Shaping an antibody interface on a Marinomonas STAS/SEC14 domain protein

The surface this antibody Fv covered was mostly helical, with exposed hydrophobic side chains lying among charged ones and loops along its edge. It belonged to a STAS/SEC14 domain-containing protein from an unclassified Marinomonas. All structures and binding effects described here were computed, not measured.

Target sequence: MAFSLAREENNIIKVVFNDAVDFQQRVAAVDQVCQLVQEGEVVKLLVDLSHFENLMTLEEQEKFGIYLASQDELENAKVASVTAHACSENVIVEAVAFTNGYQVVNFHSLKDAQAWLLGEFN

Starting design: VH: EVQLVESGGGLVKPGGSLRLSCAASGFTSRPLFMNWVRQAPGKGLEWVGRIRSKSNDGPTDYAAPVKGRFTISRDDSKNTLYLQMNSLKSEDTAVYYCTTENLDDELYILIFYWGQGTLVTVSS VL: QSVLTQPPSVSGAPGQRVTISCTGSSSNIELGALVYWYQQLPGTAPKLIIYGSNERPSGVPDRFSASKSGPSASLAITGLQAEDEADYYCQSNDYSGTYQQVFGTGTKVTVL

Co-folded model of the target and the binder:
């Protein structure tokens, strides 16, 4: 399985990608997150991309960003992505999601991402 | 199969208001976005704004020249998109088109459907 | 104001190939945004002829095709016919701060 997904005790939904990840796997992860969303929940989502190889083309990244932004279950979600320090491979996904009303912030550590999702920063 | 029919165009004086409607039918699934696009006589196409489809009267986005003057809304019970245009200017004279963006869920590509347009003339 | 730049006109004889360029920027086409192409006959609404950068809707002949590279896209018409004389527009999403859709400046195709 190219990703693992779980709701943590602090109510964050965490998705971890560890290998080469294509467009269909990113879509499948969104679908599984949406199945965990409870009625009326404002979702806190942690996406760990720090060890993934992104196989999506730039066009596939725009298609994915649009698909992510079209999910009603994720309306007003807070999304923290974690990438390797010098990585820019998630930029179009973040741009598309942000312009469609999502709170999407990129981090280079799981600790900072988790702190932001829990309201421990600004 | 999808049909979009605009109405409500006409002649209006500068500073006036006008409300356009777009009746939509033939959908097999709800569009993700609905837009207004305009074309001034002899000119190119210009995006006016959009509304994201959904239960909370979805977020809207507007082109800079119309922000604050135009409001996009929809009535799901009538399958109708609206454009409320206030503080109209001569540069708002155009044919106004209603469009939808429907997701092709095999290709994950948005397909645009267009109406035939309605003419708005702003003239003193 | 963001726009996609197209040549004002191109022309060709029947049976020839013409191409129409569409040049964007790092906030739209170069970023990866999909490109759409429209044909507009005089006095009519635009007709979608290419979506998703190179997909043709049902009923659009295969002599219409499109490609893109970097900040630029191109529409090709092979086997040019008299009925291809029209205005052509490209379109993409633009993500430079506030979301917008941007259209090309338009190209008139003349069949000689």
């Amino acid at each position: 399985m190219a990703f693992s997904l779980a709701r943590e005790e602090n109510n964050i939904i965490k998705v971890v990608f560890n290998d080469a990840v294509d467009f269909q796997q990113r879509v499948a992860a969104v679908d599984q997150v949406c199945q965990l969303v409870q009625e009326g929940e404002v979702v806190k989502l942690l996406v760990d991309l720090s060890h993934f190889e992104n196989l999506m083309t730039l066009e596939e990244q725009e298609k994915f960003g649009i698909y992510l932004a079209s999910q009603d279950e994720l309306e007003n979600a807070k999304v923290a992505s974690v990438t390797a320090h010098a990585c820019s491979e998630n930029v179009i996904v973040e741009a598309v999601a942000f312009t469609n009303g999502y709170q999407v912030v990129n981090f280079h550590s799981l600790k900072d991402a988790q702190a932001w999702l829990l309201g421990e920063f600004n | 199969e999808v049909q979009l029919v605009e109405s409500g165009g006409g002649l209006v004086k500068p500073g006036g208001s006008l409300r356009l409607s777009c009746a939509a039918s033939g959908f097999t699934s709800r569009p993700l976005f609905m837009n207004w696009v305009r074309q001034a006589p002899g000119k190119g196409l210009e995006w006016v704004g959009r509304i994201r489809s959904k239960s909370n009267d979805g977020p809207t986005d507007y082109a800079a020249p119309v922000k604050g003057r135009f409001t996009i809304s929809r009535d799901d019970s009538k399958n109708t998109l609206y454009l409320q245009m206030n503080s109209l200017k001569s540069e708002d004279t155009a044919v106004y088109y209603c469009t939808t963006e429907n997701l092709d869920d095999e290709l994950y590509i948005l397909i645009f459907y267009w109406g035939q347009g309605t003419l708005v003339t702003v003239s003193s | 104001q963001s726009v996609l730049t197209q040549p004002p006109s191109v022309s060709g004889a029947p049976g020839q190939r013409v191409t129409i360029s569409c040049t964007g920027s790092s906030s739209n086409i170069e970023l990866g945004a999909l490109v759409y192409w429209y044909q507009q006959l005089p006095g009519t609404a635009p007709k979608l002829i290419i979506y998703g950068s190179n997909e043709r809707p049902s009923g659009v002949p295969d002599r219409f095709s499109a490609s893109k590279s970097g900040p630029s896209a191109s529409l090709a018409i092979t086997g040019l016919q008299a009925e291809d004389e029209a205005d052509y527009y490209c379109q993409s999403n633009d993500y430079s701060g506030t979301y917008q859709q941007v259209f090309g400046t338009g190209t008139k195709v003349t069949v000689l």

Heavy and light chain residues carry the prefixes H: and L: and are numbered sequentially along each chain, not by an antibody scheme. Unprefixed residues are the target's. Each design was built on the current lead, initially the starting design, and compared with it.

The first design combined K to R at position H:54, which packed on D72, with Y to I at H:108, which lay against F23, V27 and Y67. Predicted affinity fell sharply. No reliable bound structure emerged. Losing the aromatic ring may have hurt, but neither substitution was tested alone.

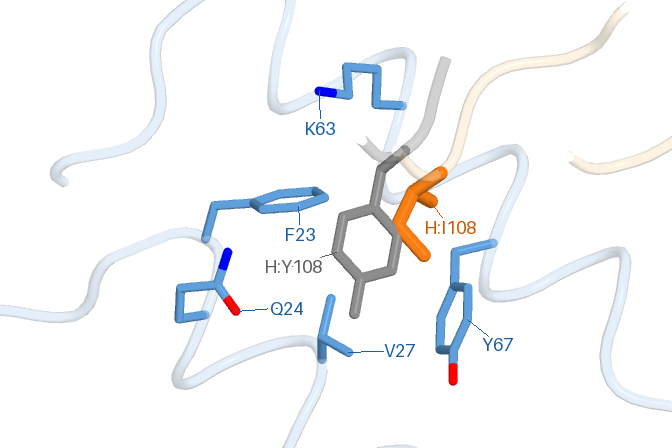
Y to I at H:108 near F23, V27 and Y67, with the old side chain gray, the new one orange and target residues blue. Only one of the repeated predictions is pictured each time, with dashes for its possible hydrogen bonds; only those that persist from model to model count as bonds in the text.

The next design made Y to W at H:108, on that same patch, with A to H at L:33, N to Y at L:93 and Y to N at L:99. L:A33 had grazed E62, L:N93 had hydrogen-bonded to it, and L:Y99 had rested on T99. By the model, binding became far less likely. The complex could not be placed with confidence, so crowding from the larger rings was only a possible cause.

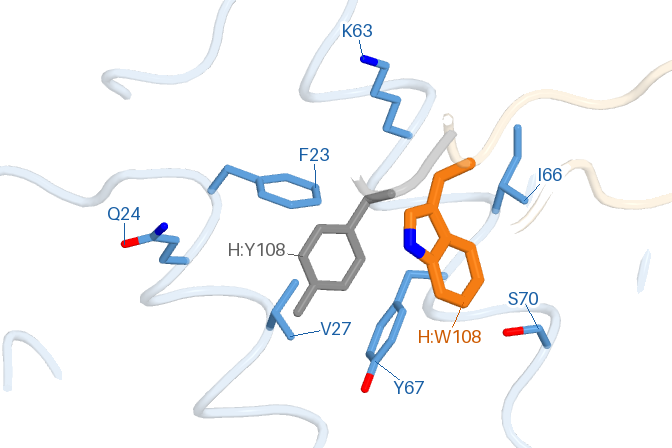
Y to W at H:108 among F23, V27, I66 and Y67.

R to Y at H:52 replaced a residue that hydrogen-bonded to the backbone of A69. Predicted affinity held level, and the lead stayed. Tyrosine kept that bond and packed on N100, while L:S53 lost its bond to E59, so gain and loss may have cancelled.

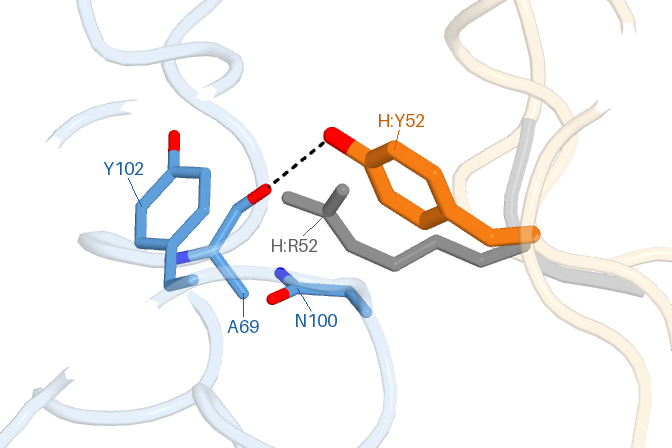
R to Y at H:52 near A69 and N100, with the old binder overlaid on the new pose.

R to K at H:30 altered a residue with no steady target contact. The modelled interface was essentially unchanged. Lysine kept the charge and made no lasting contact either, which probably explained the indifference.

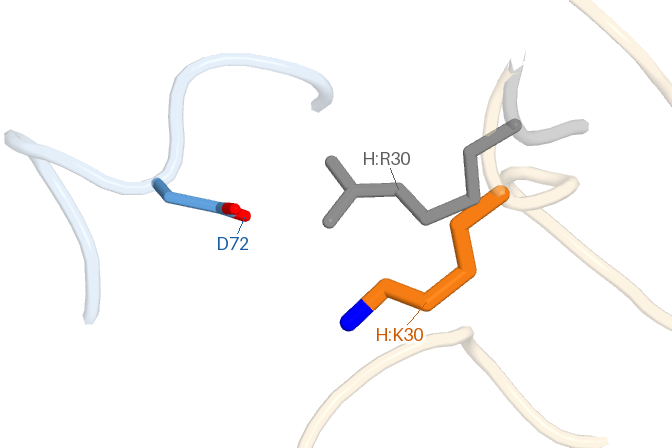
R to K at H:30, shown with D72.

Another design made G to N at L:32, L to F at L:34, Y to W at L:95 and Y to L at L:99. The glycine had brushed L58, E59, E62 and I92. L:L34 had packed on E59 and K63, L:Y95 on E62, A95 and V96, and L:Y99 on T99, and both L:L34 and L:Y95 had hydrogen-bonded to E62.

The design was about as likely to bind, by the model, and was not kept. L:F34 and L:W95 lacked those bonds but packed on E62 and T99, respectively, and the backbone of L:A33 now bonded to E62. L:K68 lost its salt bridge to E59, and L:L31 left I92. Contacts seemed to have been traded without net gain.

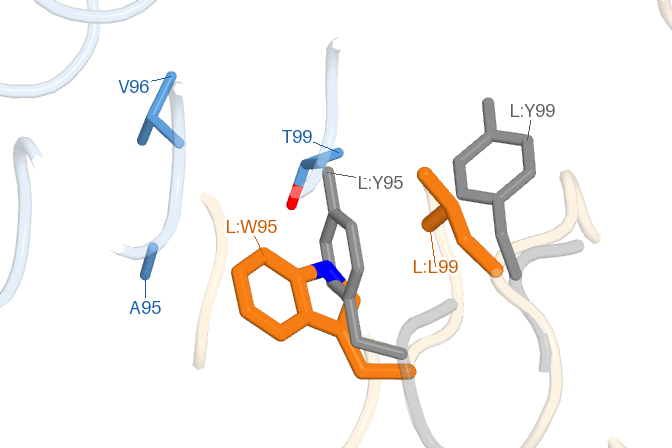
Y to W at L:95 and Y to L at L:99 near A95, V96 and T99, with the old binder overlaid on the new pose.

L to T at H:107 changed a CDR-H3 residue that only skimmed K63. The modelled interface improved, and this became the current lead. The backbone of H:T107 now hydrogen-bonded to K63, suggesting that the smaller, branched side chain helped the loop settle.

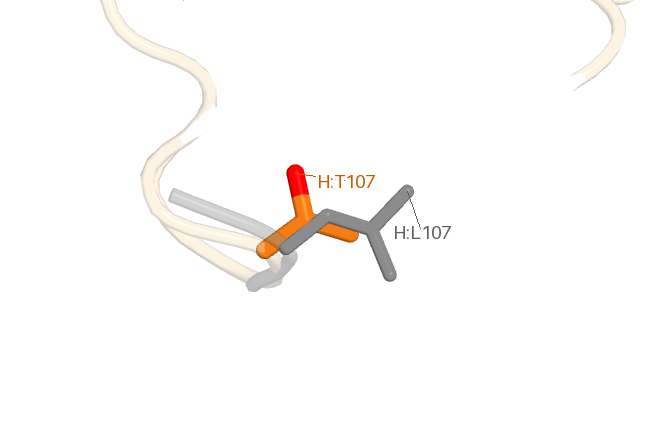
L to T at H:107, with no target residue near enough to draw.

The following design joined R to Q at H:52, I to W at H:109, L to W at L:31 and Y to T at L:95. In the lead, H:R52 lightly touched N100 and G101, and H:I109 grazed K63. L:L31 packed on I92, while L:Y95 bonded to E62 and lay against V96 and T99.

Predicted affinity dropped steeply. The binder shifted, with H:W109 spreading over E59, E62, K63 and I66, while L:W31 and L:T95 held no steady contact and L:L34 lost its bond to E62. The bulky H:W109 may have pried the light chain away, though its effect was not isolated.

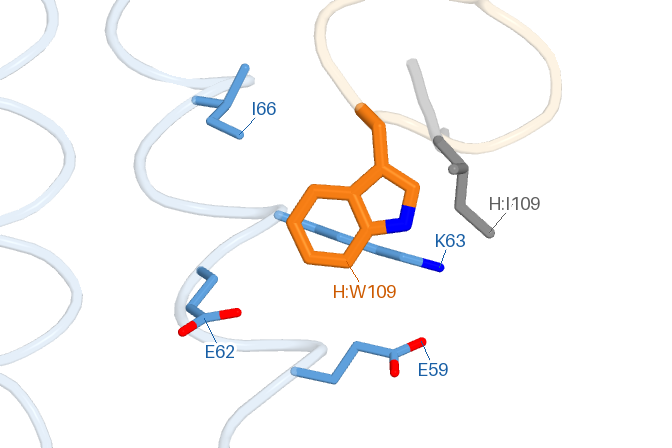
I to W at H:109 beside E59, E62, K63 and I66.

N to D at L:93 altered a hydrogen-bond partner of E62. The modelled interface deteriorated badly. Aspartate has nearly the shape of asparagine, but it put a negative charge beside the glutamate in place of a donor. Repulsion and the lost bond were the likely causes.

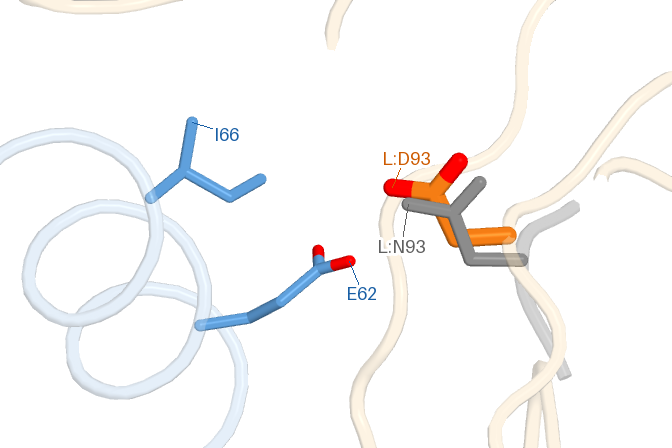
N to D at L:93 near E62 and I66.

Next came P to L at H:59, which had no stable contact, and L to F at L:31, which packed on I92. Predicted affinity rose, and both were carried forward. H:L59 just reached G101, and L:F31 stayed on I92. A flat ring might suit that hydrophobic spot, but the contacts changed too little to explain the gain.

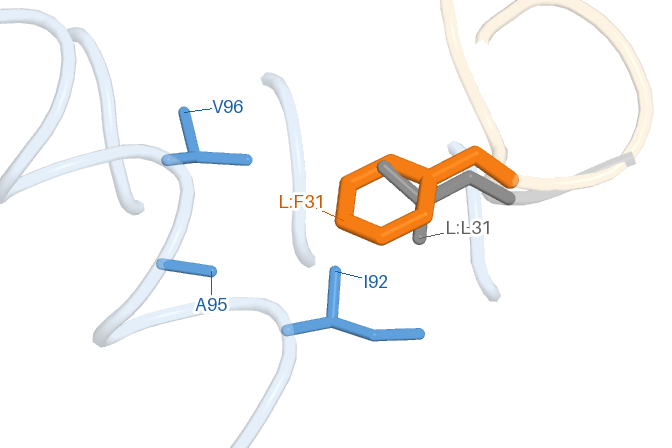
L to F at L:31 near I92, A95 and V96.

That lead then received R to K at H:52, D to G at H:57, L to F at H:103 and S to N at L:53. H:R52 had bonded to the N100 backbone, H:D57 had made no steady contact, H:L103 had packed on Y67, and L:S53 had bonded to E59.

The design was more likely to bind, by the model, and became the current lead. H:K52 bonded to the backbones of both A69 and N100, H:F103 covered I66, Y67 and S70, and H:F33 and H:L59 settled onto N100. H:G57 only brushed E75, and L:N53 only brushed E59. Broader packing and the bridging lysine plausibly helped, as might removing an acid near E75, but the credit could not be divided.

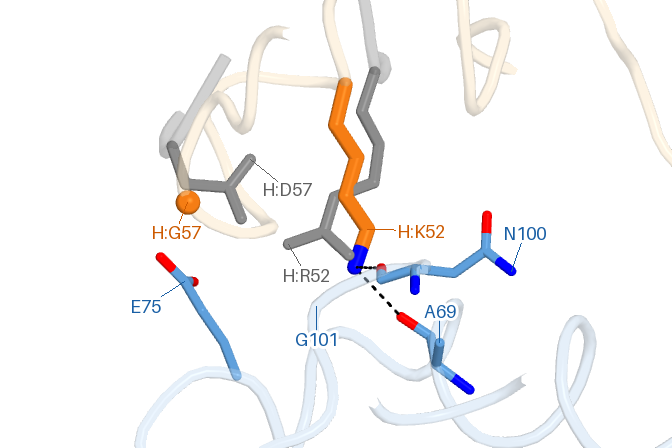
R to K at H:52 and D to G at H:57 near A69, E75, N100 and G101.

Y to F at H:108 removed the hydroxyl from a residue now touching F23, V27, K63 and Y67. Predicted affinity fell. The ring kept its other partners but lost K63, and L:F31 slipped off V96. The hydroxyl seemed to help seat the residue, although it had shown no hydrogen bond to the target.

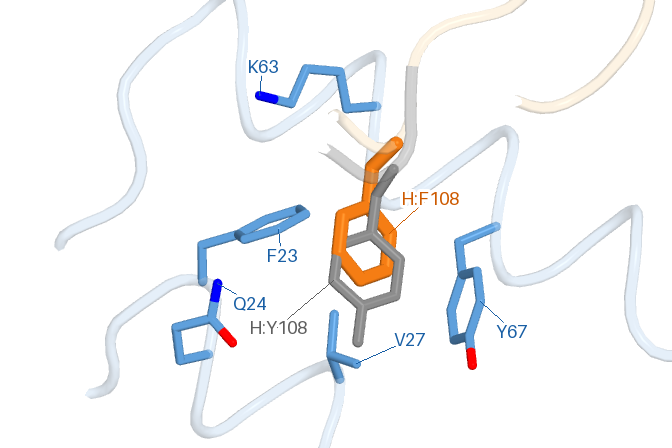
Y to F at H:108 among F23, V27, K63 and Y67.

I to L at H:109 reshaped a side chain resting on K63. The modelled interface deteriorated. Leucine still touched K63, and the light chain gained some packing, but H:F33 lost N100, H:F103 lost S70 and H:Y108 lost K63. Isoleucine's branching close to the backbone may have braced CDR-H3.

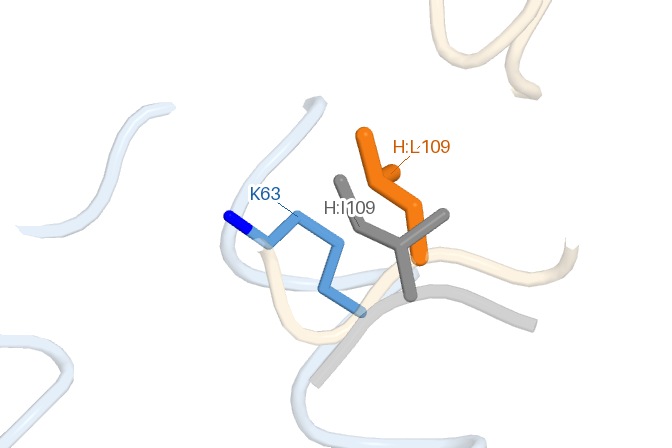
I to L at H:109 beside K63.

A further design made L to I at H:32, which packed on S70, with N to M at L:93, Y to F at L:95 and Y to N at L:99. L:N93 and L:Y95 had bonded to E62, and both tyrosines had touched T99. The model judged binding much less likely. It found no dependable pose. Removing the donors to E62 was a plausible cause, though the other substitutions could have contributed.

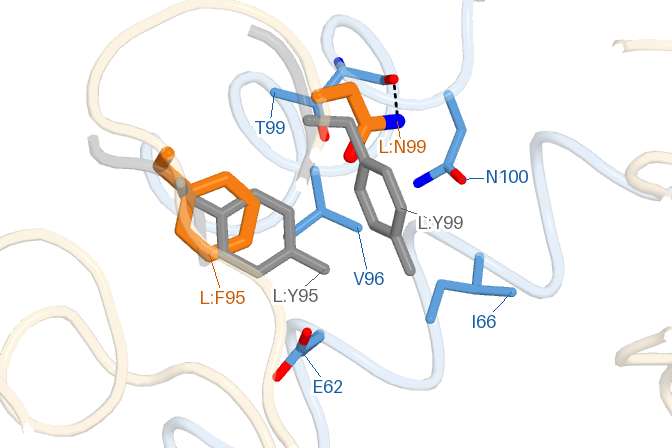
Y to F at L:95 and Y to N at L:99 near E62, V96 and T99.

I to L at H:109, against K63, was then paired with N to D at H:102, which lacked steady contact. Predicted affinity fell a long way. H:L109 stayed on K63 and H:D102 remained out of contact, while H:F103 lost S70 and L:Y99 lost T99. Since leucine alone had cost less, aspartate probably added harm, perhaps by disturbing the loop.

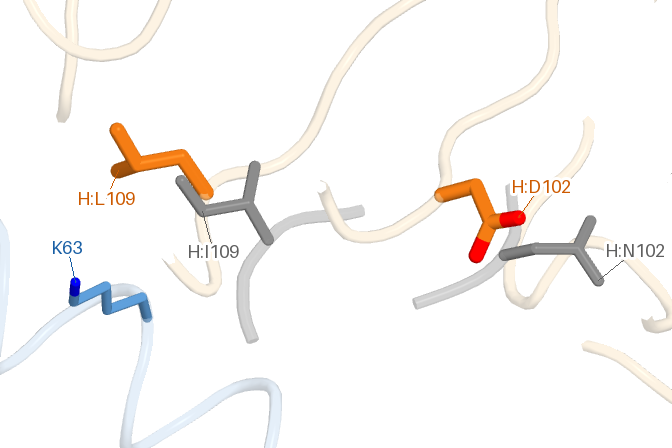
I to L at H:109 and N to D at H:102, shown with K63.

L to P at H:32, which packed on S70, came with D to K at H:105, which had no lasting contact. Predicted affinity stayed about the same, and the lead was retained. Proline only grazed S70, H:K105 found no partner, H:F33 and H:L59 left N100, and H:R50 lost a bond to the T99 backbone. The contacts did not explain why these losses were tolerated.

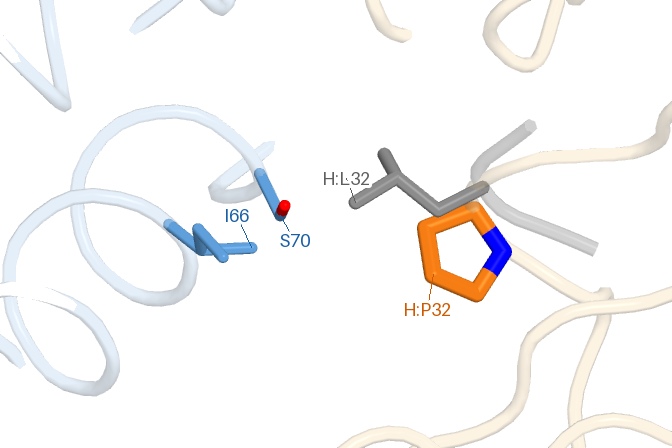
L to P at H:32 near I66 and S70.

The best design overall carried H:K52, H:G57, H:L59, H:F103, H:T107, L:F31 and L:N53. Its predicted affinity was far above that of the start, and its interface was modelled with confidence.

Best design: VH: EVQLVESGGGLVKPGGSLRLSCAASGFTSRPLFMNWVRQAPGKGLEWVGRIKSKSNGGLTDYAAPVKGRFTISRDDSKNTLYLQMNSLKSEDTAVYYCTTENFDDETYILIFYWGQGTLVTVSS VL: QSVLTQPPSVSGAPGQRVTISCTGSSSNIEFGALVYWYQQLPGTAPKLIIYGNNERPSGVPDRFSASKSGPSASLAITGLQAEDEADYYCQSNDYSGTYQQVFGTGTKVTVL

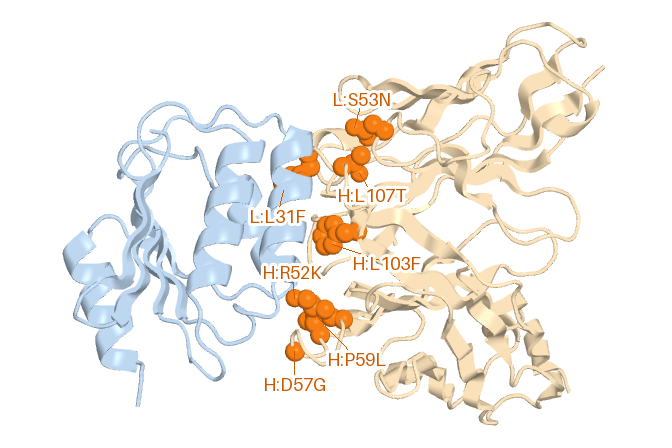
The whole final complex, with the target pale blue, the binder pale orange and side chains that differ from the start as orange spheres.

The predictions favored tyrosine at H:108 on F23, V27, K63 and Y67, with isoleucine at H:109 and threonine at H:107 along K63. They favored neutral hydrogen-bond donors facing E62, especially asparagine at L:93, although one design held level without the bond from L:Y95. As parts of combined changes, they also favored phenylalanine at H:103 over I66, Y67 and S70, phenylalanine at L:31 on I92 and V96, lysine at H:52 between the A69 and N100 backbones, and leucine at H:59 against N100. They argued against a negative charge beside E62, against stripping away its donors together, and against even conservative swaps at H:108 and H:109.